# Side-chain swaps in an antibody against a bacterial F5/8 type C domain-containing protein

Our target was a bacterial protein annotated as containing an F5/8 type C domain. The site spanned several strands and the neighbouring helix and loops, a surface that mixed hydrophobic and charged side chains.

The target sequence: MANSTTWVKLDLNNPHFQQSLFALEKKAQFECLRTLKKISGMTWVMVYQDKGLRWEKISSIQAPAGIDQVYSIRITLSARALVFREGDFIRFLWVSQDHDGVYGKK

The starting binder, an antibody Fv: VH: QVQLVQSGAEVKKPGASVKVSCKASGYNFTTAIINWMRQAPGQGLEWMGWIIPGDVLITYADKFQGRVTFTLDTSISTAYMELSRLRSDDTAVYYCARAFVGSFIIAYWGQGTLVTVSS VL: DVVMTQSPLSLPVTLGQPASISCRSSQSVVDSNGITRLHWYLQKPGQSPQLLIYLVSNRASGVPDRFSGSGSGTDFTLKISRVEAEDVGVYYCMQNLNYLGTFGQGTKLEIK

This is the structural model for those sequences.
């Protein structure tokens, strides 16, 4: 049941998420922590409406067993996390970043 | 420096399967978005899908759904594409490529692997 | 599926002259955030493709300023202000709206 007025609970226990978090450069790790702090103070309605998070369904993805739908959220313009909702939990699957200069401009 | 090195050319008979490898260096593989494309001789590029390391997050292009499988071995930073029930029109150069995280734009390409399917 | 249609498919050009390649999508490639998901690739003879232009008009690293991209909605153009010998190859437009990619058929640019 997806009650949008409930408070978000963070789930950061996934080892693949942890490995990807630890692989980020220090600046991106800080921005990820800042985003996690932001989300921890939100209700689900706030998550869905937050323009900075850009909650976005990835309907084409073949979700792993036990996951209905995967979503993207933005950490920075060049970094994003993949998540899903289970009850009140936002469960983190993966996070990554592009490095400076990858696009050919700054 | 981002570098993707693919396995060598293969010759297969119709009905067989082929598995192409793509070894990554110059970045942490756990943060990669790996795409697969192919190009038949004298023809254009065709997108096959992408995979993200971890919980096996995958998208297959509709045309290949049911025949293609993407896998990873993170211990050796290698992605794999397996195409089954090969037909002669599967003869192509197969490419892996890394996409930008912020946009999923395909950026850095491997050298390509020629797969020839002939009786 | 979004179909990408390029014109012309073959483009012989005199060295030093301008070139223009058209790309049309079967539907809008603008996402819900107003970002146009249209890119250009160059495949030089015997090489893997390389990113040339991304998000309509942004040049990738190392791409000379004689290359420019423009367009909106469904109609896009790649221009080369003065063709050089190193520009020979096949040019592809590509869209990735909704994280699903499709390429155009390609335009082969040759020096005549």
């Amino acid at each position: 049941m997806a009650n949008s007025t409930t408070w978000v609970k963070l789930d950061l226990n996934n080892p693949h998420f942890q490995q990807s978090l630890f692989a980020l450069e220090k600046k991106a790790q800080f921005e990820c922590l800042r985003t996690l702090k932001k989300i921890s103070g939100m209700t689900w309605v706030m998550v869905y409406q937050d323009k900075g998070l850009r909650w976005e369904k990835i309907s084409s993805i073949q979700a792993p067993a036990g996951i209905d739908q995967v979503y993207s959220i933005r950490i920075t313009l060049s970094a994003r996390a993949l998540v899903f909702r289970e009850g009140d939990f936002i469960r983190f699957l993966w996070v990554s970043q592009d490095h400076d200069g990858v696009y050919g401009k700054k | 420096q981002v570098q993707l090195v693919q396995s060598g050319a293969e010759v297969k008979k119709p009905g067989a399967s082929v598995k192409v490898s793509c070894k990554a260096s110059g970045y942490n593989f756990t943060t990669a978005i790996i795409n697969w494309m192919r190009q038949a001789p004298g023809q254009g590029l065709e997108w096959m899908g992408w995979i993200i390391p971890g919980d096996v997050l995958i998208t297959y292009a509709d045309k290949f759904q049911g025949r293609v499988t993407f896998t990873l071995d993170t211990s050796i930073s290698t992605a794999y594409m397996e195409l089954s029930r090969l037909r002669s029109d599967d003869t192509a150069v197969y490419y892996c490529a890394r996409a930008f995280v912020g946009s999923f734009i395909i950026a850095y390409w491997g050298q390509g692997t020629l797969v020839t399917v002939s009786s | 599926d979004v179909v990408m249609t390029q014109s012309p498919l073959s483009l012989p050009v005199t060295l030093g002259q301008p070139a223009s390649i058209s790309c049309r999508s079967s539907q809008s490639v603008v996402d819900s955030n107003g970002i146009t998901r249209l890119h250009w690739y160059l495949q030089k003879p015997g090489q893997s493709p390389q990113l040339l232009i991304y998000l309509v008009s942004n040049r990738a690293s190392g791409v000379p300023d004689r290359f420019s991209g423009s367009g909106s909605g469904t109609d896009f153009t790649l221009k080369i202000s003065r063709v050089e010998a190193e520009d020979v190859g096949v040019y592809y437009c590509m869209q990735n709206l909704n994280y699903l990619g499709t390429f155009g058929q390609g335009t082969k640019l040759e020096i005549k």

Every structure and binding outcome here came from computation, and nothing was measured at the bench. I'll call binder residues heavy or light, numbered sequentially along each chain; residues without that label belong to the target.

At the outset, heavy CDR-H2 lay against I61, L93 and W94, heavy CDR-H3 reached R80, D98 and Y103, and the light chain met the stretch around E56. Each mutant was built on, and compared with, the best design so far, which I'll call the working design.

## 1. Heavy P53W and light Y99K

We begin with heavy P53W and light Y99K, a pair that ranked about level with the start and was not kept. The tryptophan only grazed the target, as the proline had. Light Y99 had hydrogen-bonded to E56 and R80 and rested against I58, whereas the lysine made a salt bridge to E56. Gains and losses may have cancelled.

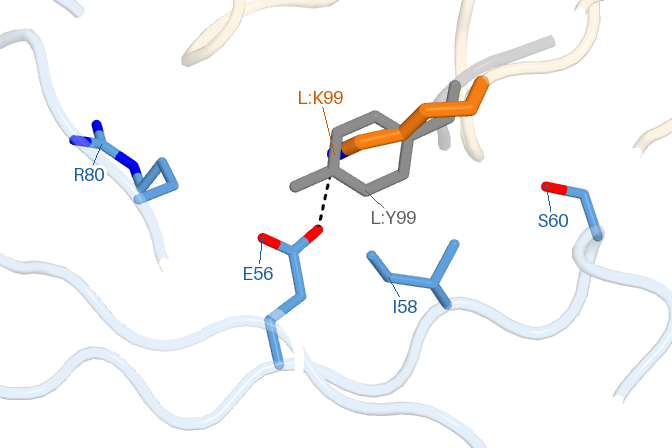
Light Y99K near target E56 and R80, with the old side chain gray, the new one orange and target residues blue. Dashes in these pictures mark polar contacts in a single prediction; only those that persist from model to model count as bonds in the text.

## 2. Heavy V101W

With heavy V101W, computed binding went down sharply. The valine had nestled among R80, W94 and S96 to D98, its backbone hydrogen-bonded to R80 and D98. The mutant could not be placed reliably, which suggests that tryptophan was too bulky for that space.

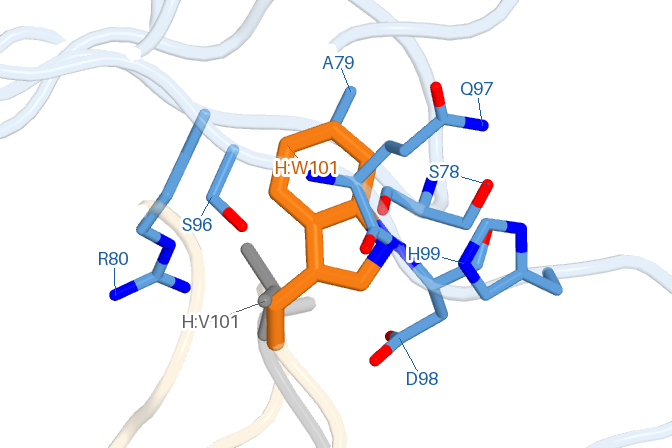
Heavy V101W laid onto the earlier pose, near target R80, S96 and D98.

## 3. Heavy G102N

Heavy G102N ranked far higher and became the working design. Glycine had offered only backbone hydrogen bonds, to R80 and D98. Asparagine kept the bond to D98 and leaned against Y103, while heavy T31 picked up S20. Having a side chain here probably filled unused space.

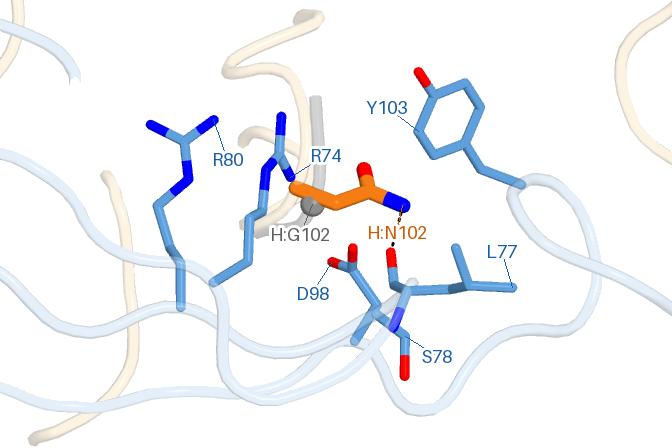
Heavy G102N with target R80, D98 and Y103.

## 4. Heavy I52L

Next came heavy I52L, and computed binding went down. Leucine kept the isoleucine's contact with W94 and added L82, and heavy D55 gained a hydrogen bond to H16. The contacts alone did not explain the drop.

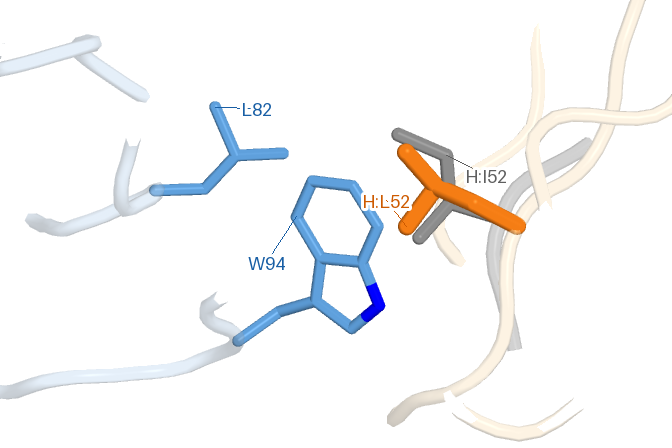
Heavy I52L beside target L82 and W94.

## 5. Heavy I52D

At the same position, heavy I52D was predicted to be severely damaging. Isoleucine had covered W94, but with aspartate no dependable complex emerged. Burying a charge against that aromatic ring would likely cost the aspartate its water and return little.

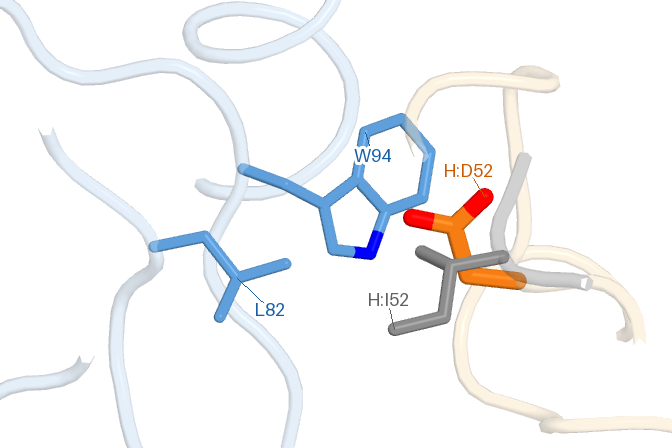
Heavy I52D beside target L82 and W94.

## 6. Heavy N102W

Back in CDR-H3, heavy N102W ranked lower. Tryptophan preserved the backbone bond to D98 and the contact with Y103, and also pressed against D98. But heavy V101 lost its packing against R80, as did light Y99 against E56, so the large ring may have displaced its neighbours.

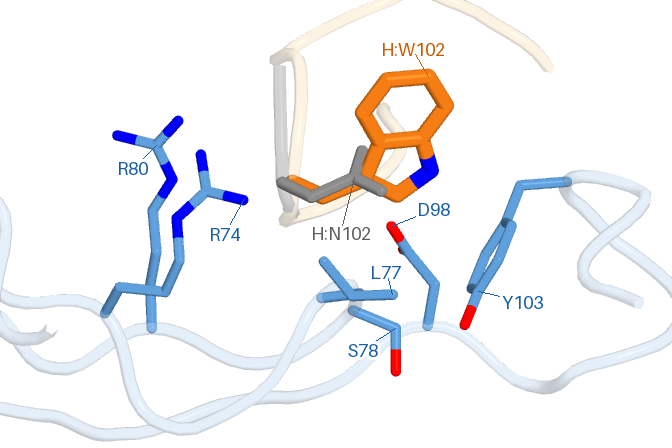
Heavy N102W among target R80, D98 and Y103.

## 7. Heavy I52Y and heavy D55T

Together, heavy I52Y and heavy D55T sent computed binding far down. The isoleucine had touched W94, and the aspartate had hydrogen-bonded to N14 and touched P64. The mutant's placement was too uncertain to read. Crowding by tyrosine is plausible, though neither swap can be blamed alone.

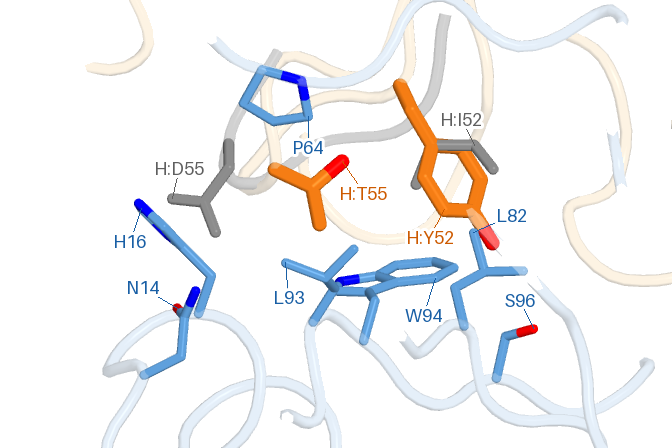
Heavy I52Y and heavy D55T near target N14, P64 and W94.

## 8. Heavy D55V

Heavy D55V was predicted to be advantageous and was carried forward. Valine gave up the hydrogen bond to N14 and the contact with P64, settling against H16, L93 and W94 instead. In this pose, a small hydrophobic group apparently suited that largely nonpolar patch better than a charge.

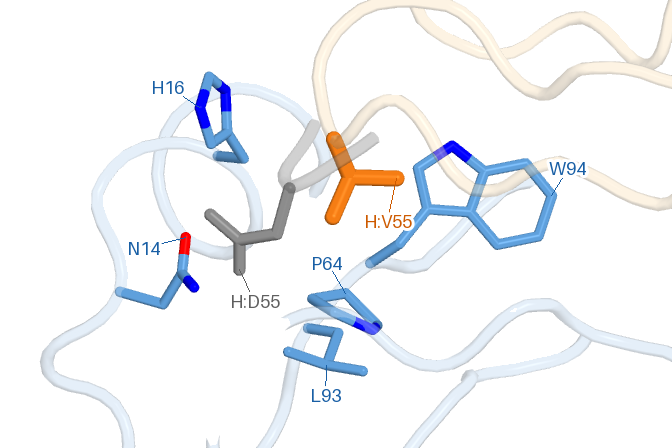
Heavy D55V with target N14, H16, L93 and W94.

## 9. Heavy I52L

On this new background, heavy I52L ranked far lower. Leucine still met W94, but heavy V55 lost H16 and heavy T31 lost S20. Moving the side chain's branch point may have nudged the surrounding loops away from the helix.

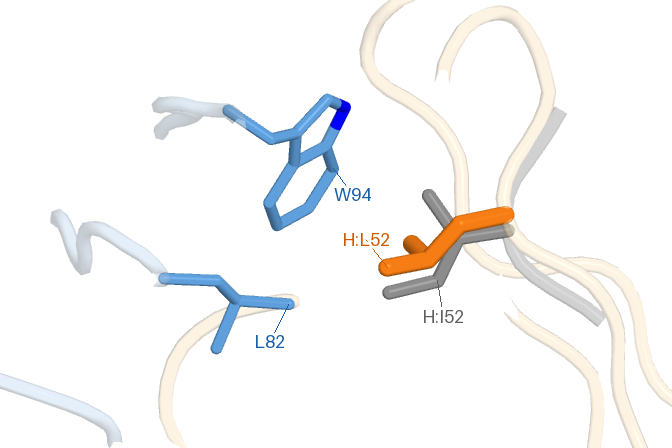
Heavy I52L next to target L82 and W94.

## 10. Heavy G54A, heavy V55Y, heavy V101I and light L100K

This mutant combined heavy G54A, heavy V55Y, heavy V101I and light L100K, and computed binding went down. The alanine kept a backbone bond to H16, and the lysine stayed on S60. The tyrosine exchanged W94 for N14 and P64, and the isoleucine added A79. Meanwhile heavy N102 lost its hold on L77, S78 and R80, perhaps pushed by its larger neighbour, though no swap was isolated.

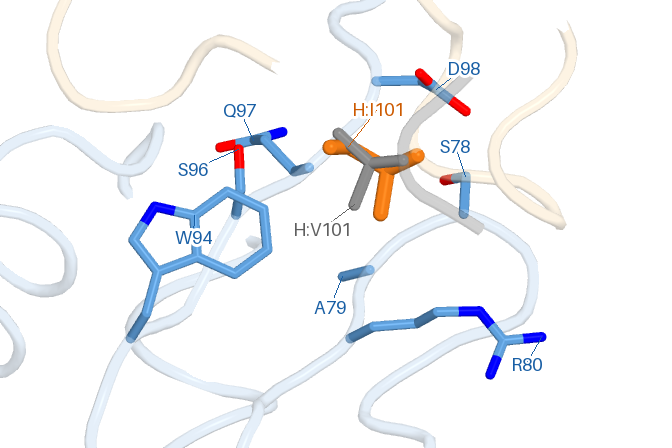
Heavy V101I among target A79, R80, W94 and D98.

## 11. Heavy F100Y and light R37T

With heavy F100Y and light R37T, computed binding went up, and both joined the working design. Phenylalanine had touched D98, Y103 and G104, while tyrosine kept only D98. Threonine gave up the arginine's salt bridge to E56. Elsewhere, heavy L57 gained L82 and light Y99 gained R80, so the pair may have let the wider interface settle.

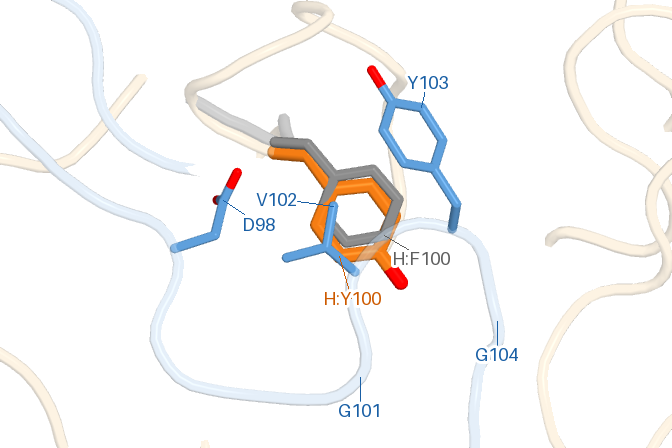
Heavy F100Y near target D98, Y103 and G104.

## 12. Heavy V55D

Restoring aspartate through heavy V55D was predicted to be damaging. The hydrogen bond to N14 returned, but the packing against H16, L93 and W94 disappeared. This mirrored mutant 8, again suggesting that covering the patch mattered more than the bond.

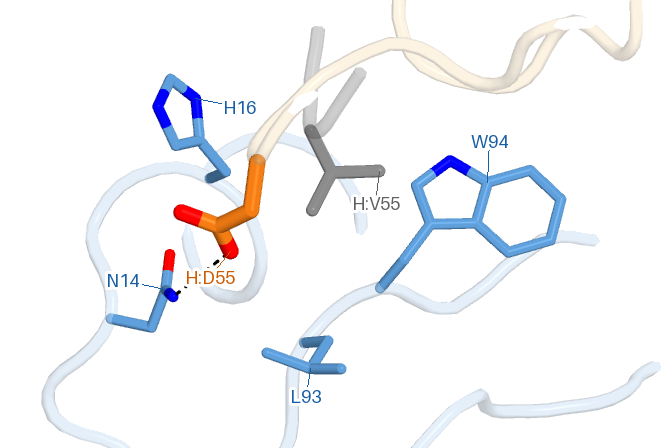
Heavy V55D with target N14, H16, L93 and W94.

## 13. Heavy I52L, heavy V55D, heavy F104T and light T37R

Now take heavy I52L, heavy V55D, heavy F104T and light T37R together. The mutant ranked higher and became the working design.

The pose shifted. Heavy L52 stayed on W94, and heavy D55 bonded to N14 while keeping the valine's contacts with H16 and L93. Where phenylalanine had rested on R80, heavy T104 hydrogen-bonded to D98. Light R37, replacing a threonine with no steady partner, formed a salt bridge to D98, although it sat near the like charge of R80. Heavy T30 and heavy T31 lost their backbone bonds to W94 and S96, and heavy T30 engaged H16 and Q19.

Notice that two of these swaps had ranked lower alone. The new pose probably accommodated them, but the credit belongs to the combination.

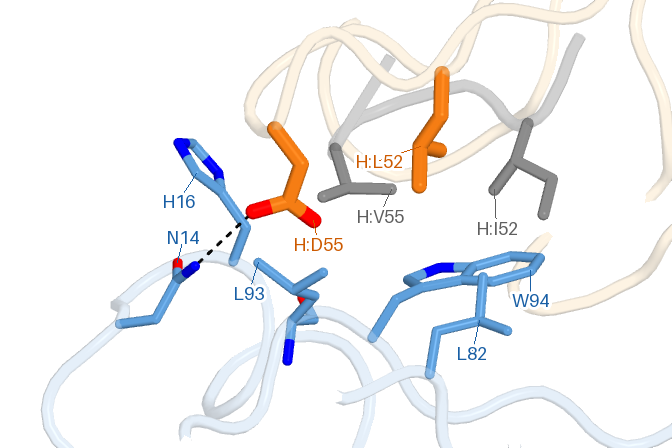
Heavy V55D and heavy I52L near target N14, H16, L93 and W94.

## 14. Heavy N102I

Heavy N102I was predicted to be tolerated, leaving the working design unchanged. Asparagine had hydrogen-bonded to the backbone of S20 and V95. Isoleucine lay against S20, A23 and L24 and kept the backbone pairing with Q97. Hydrophobic contact seemingly made up for the lost polar bonds.

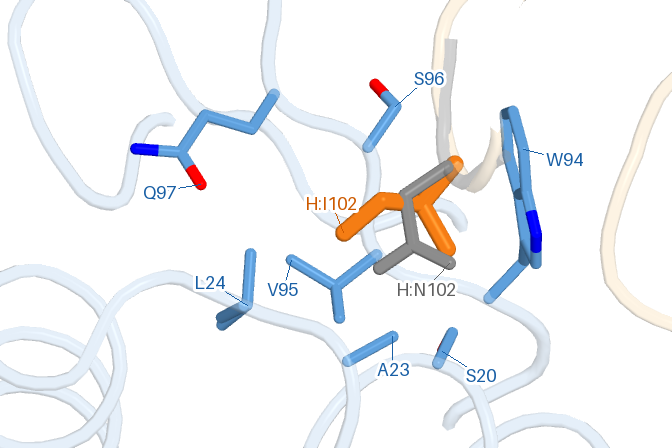
Heavy N102I with target S20, A23, L24 and Q97.

## 15. Heavy L52Y and light Y99F

Pairing heavy L52Y with light Y99F brought computed binding down. The new tyrosine remained on W94, and the phenylalanine kept I58, I61 and L82 while adding R80. Light S32, however, lost its hydrogen bond to R80. That loss or the bulk beside W94 could have been responsible.

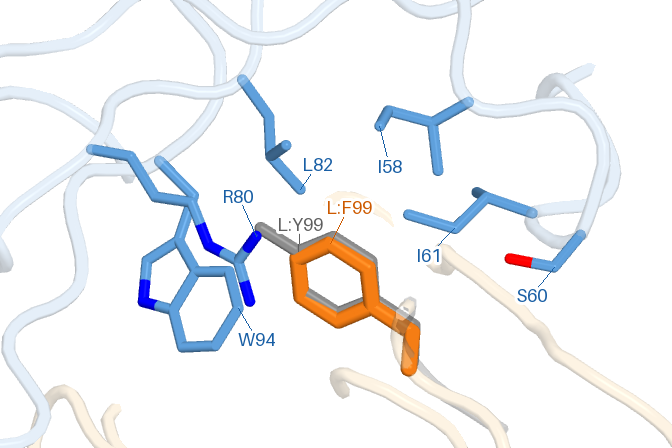
Light Y99F among target I58, I61, R80 and L82.

## 16. Heavy N102I and light L55G

When heavy N102I came with light L55G, the mutant ranked far lower. Glycine lost the leucine's contacts with D98 and H99. Heavy I102 sat against R80, L82 and S96, away from the asparagine's place by S20, and heavy T104 lost its backbone bond to D98. Since heavy N102I alone was tolerated, removing the leucine probably unsettled the interface, at least in this pairing.

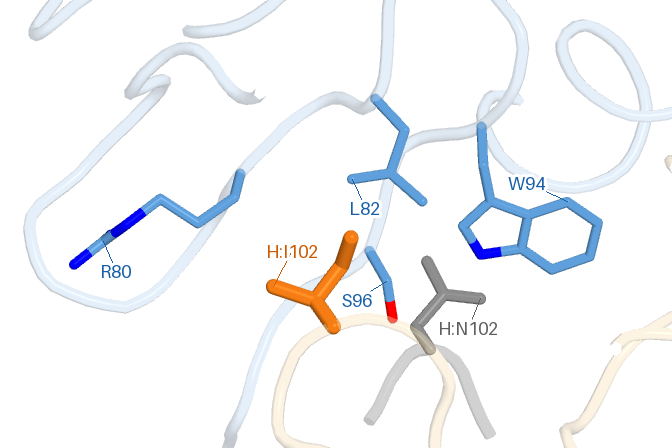
Heavy N102I near target R80, L82 and S96, with the old binder laid onto the new pose.

## 17. Heavy Y100M

Computed binding held about steady with heavy Y100M, which was not kept. Methionine lay against Y103 as tyrosine had, suggesting that a ring was unnecessary. Heavy T104 lost its bonds to D98, perhaps offset by a new hydrogen bond from light N33 to R74.

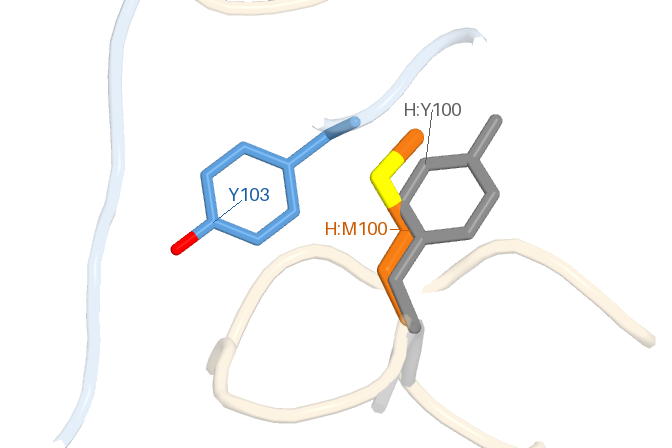
Heavy Y100M beside target Y103.

## 18. Heavy T31N and heavy Y100L

Heavy T31N with heavy Y100L ranked about the same, and the working design stood. Asparagine only brushed Q19, where threonine had packed. Leucine kept Y103 and added V102, which may have compensated for heavy S103 and heavy I105 losing their packing against Y103.

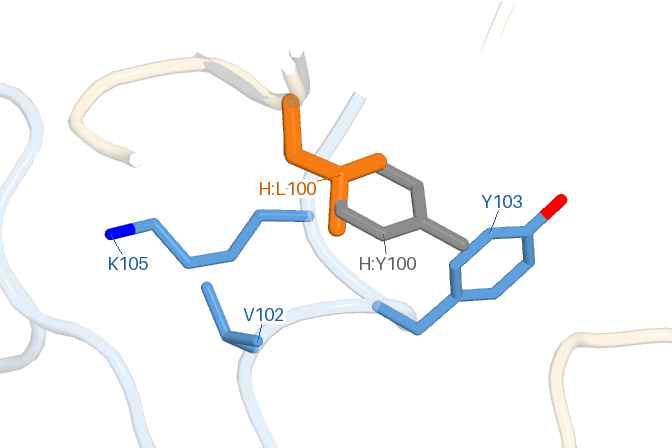
Heavy Y100L near target V102, Y103 and K105.

## What the predictions favored

The best design overall was mutant 13, which ranked far higher than the start. Its net changes were heavy I52L, heavy F100Y, heavy G102N and heavy F104T, and its interface was predicted with confidence.

Its sequence: VH: QVQLVQSGAEVKKPGASVKVSCKASGYNFTTAIINWMRQAPGQGLEWMGWILPGDVLITYADKFQGRVTFTLDTSISTAYMELSRLRSDDTAVYYCARAYVNSTIIAYWGQGTLVTVSS VL: DVVMTQSPLSLPVTLGQPASISCRSSQSVVDSNGITRLHWYLQKPGQSPQLLIYLVSNRASGVPDRFSGSGSGTDFTLKISRVEAEDVGVYYCMQNLNYLGTFGQGTKLEIK

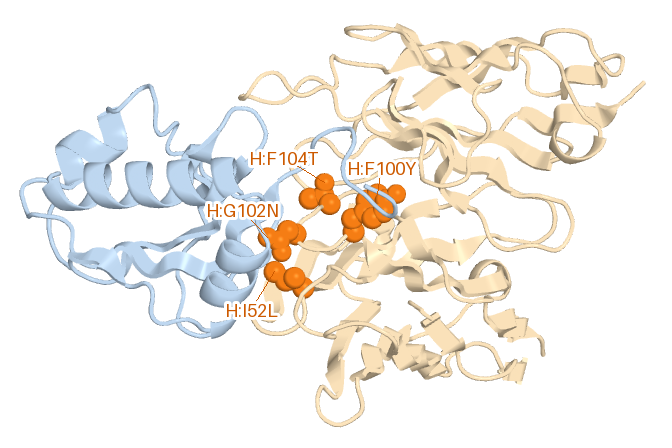
The whole final complex, with the target pale blue, the binder pale orange and side chains that differ from the start as orange spheres.

So what did this target want? Around W94 and I61, the predictions favored hydrophobic cover, supplied by heavy I33, heavy W50, heavy L52, heavy L57 and light Y99. Heavy position 52 did best with a medium aliphatic side chain: isoleucine in the earlier pose, leucine only within the combination that shifted it. Heavy position 55 favored a compact residue touching H16 and L93, which valine managed before the shift and aspartate after.

Around D98, the favored arrangement offered polar partners, heavy S103, heavy T104 and light R37, with light L55 packed alongside. Nearby, light D31 answered the charge of R80. Heavy position 102 favored a medium side chain, asparagine or, in the later pose, isoleucine. Heavy position 100 accepted tyrosine, methionine or leucine against Y103.

The predictions argued against tryptophan at heavy positions 101 and 102, aspartate and probably tyrosine at heavy position 52, and probably glycine at light position 55. Each of those preferences came from a particular background, so check it again whenever the pose moves.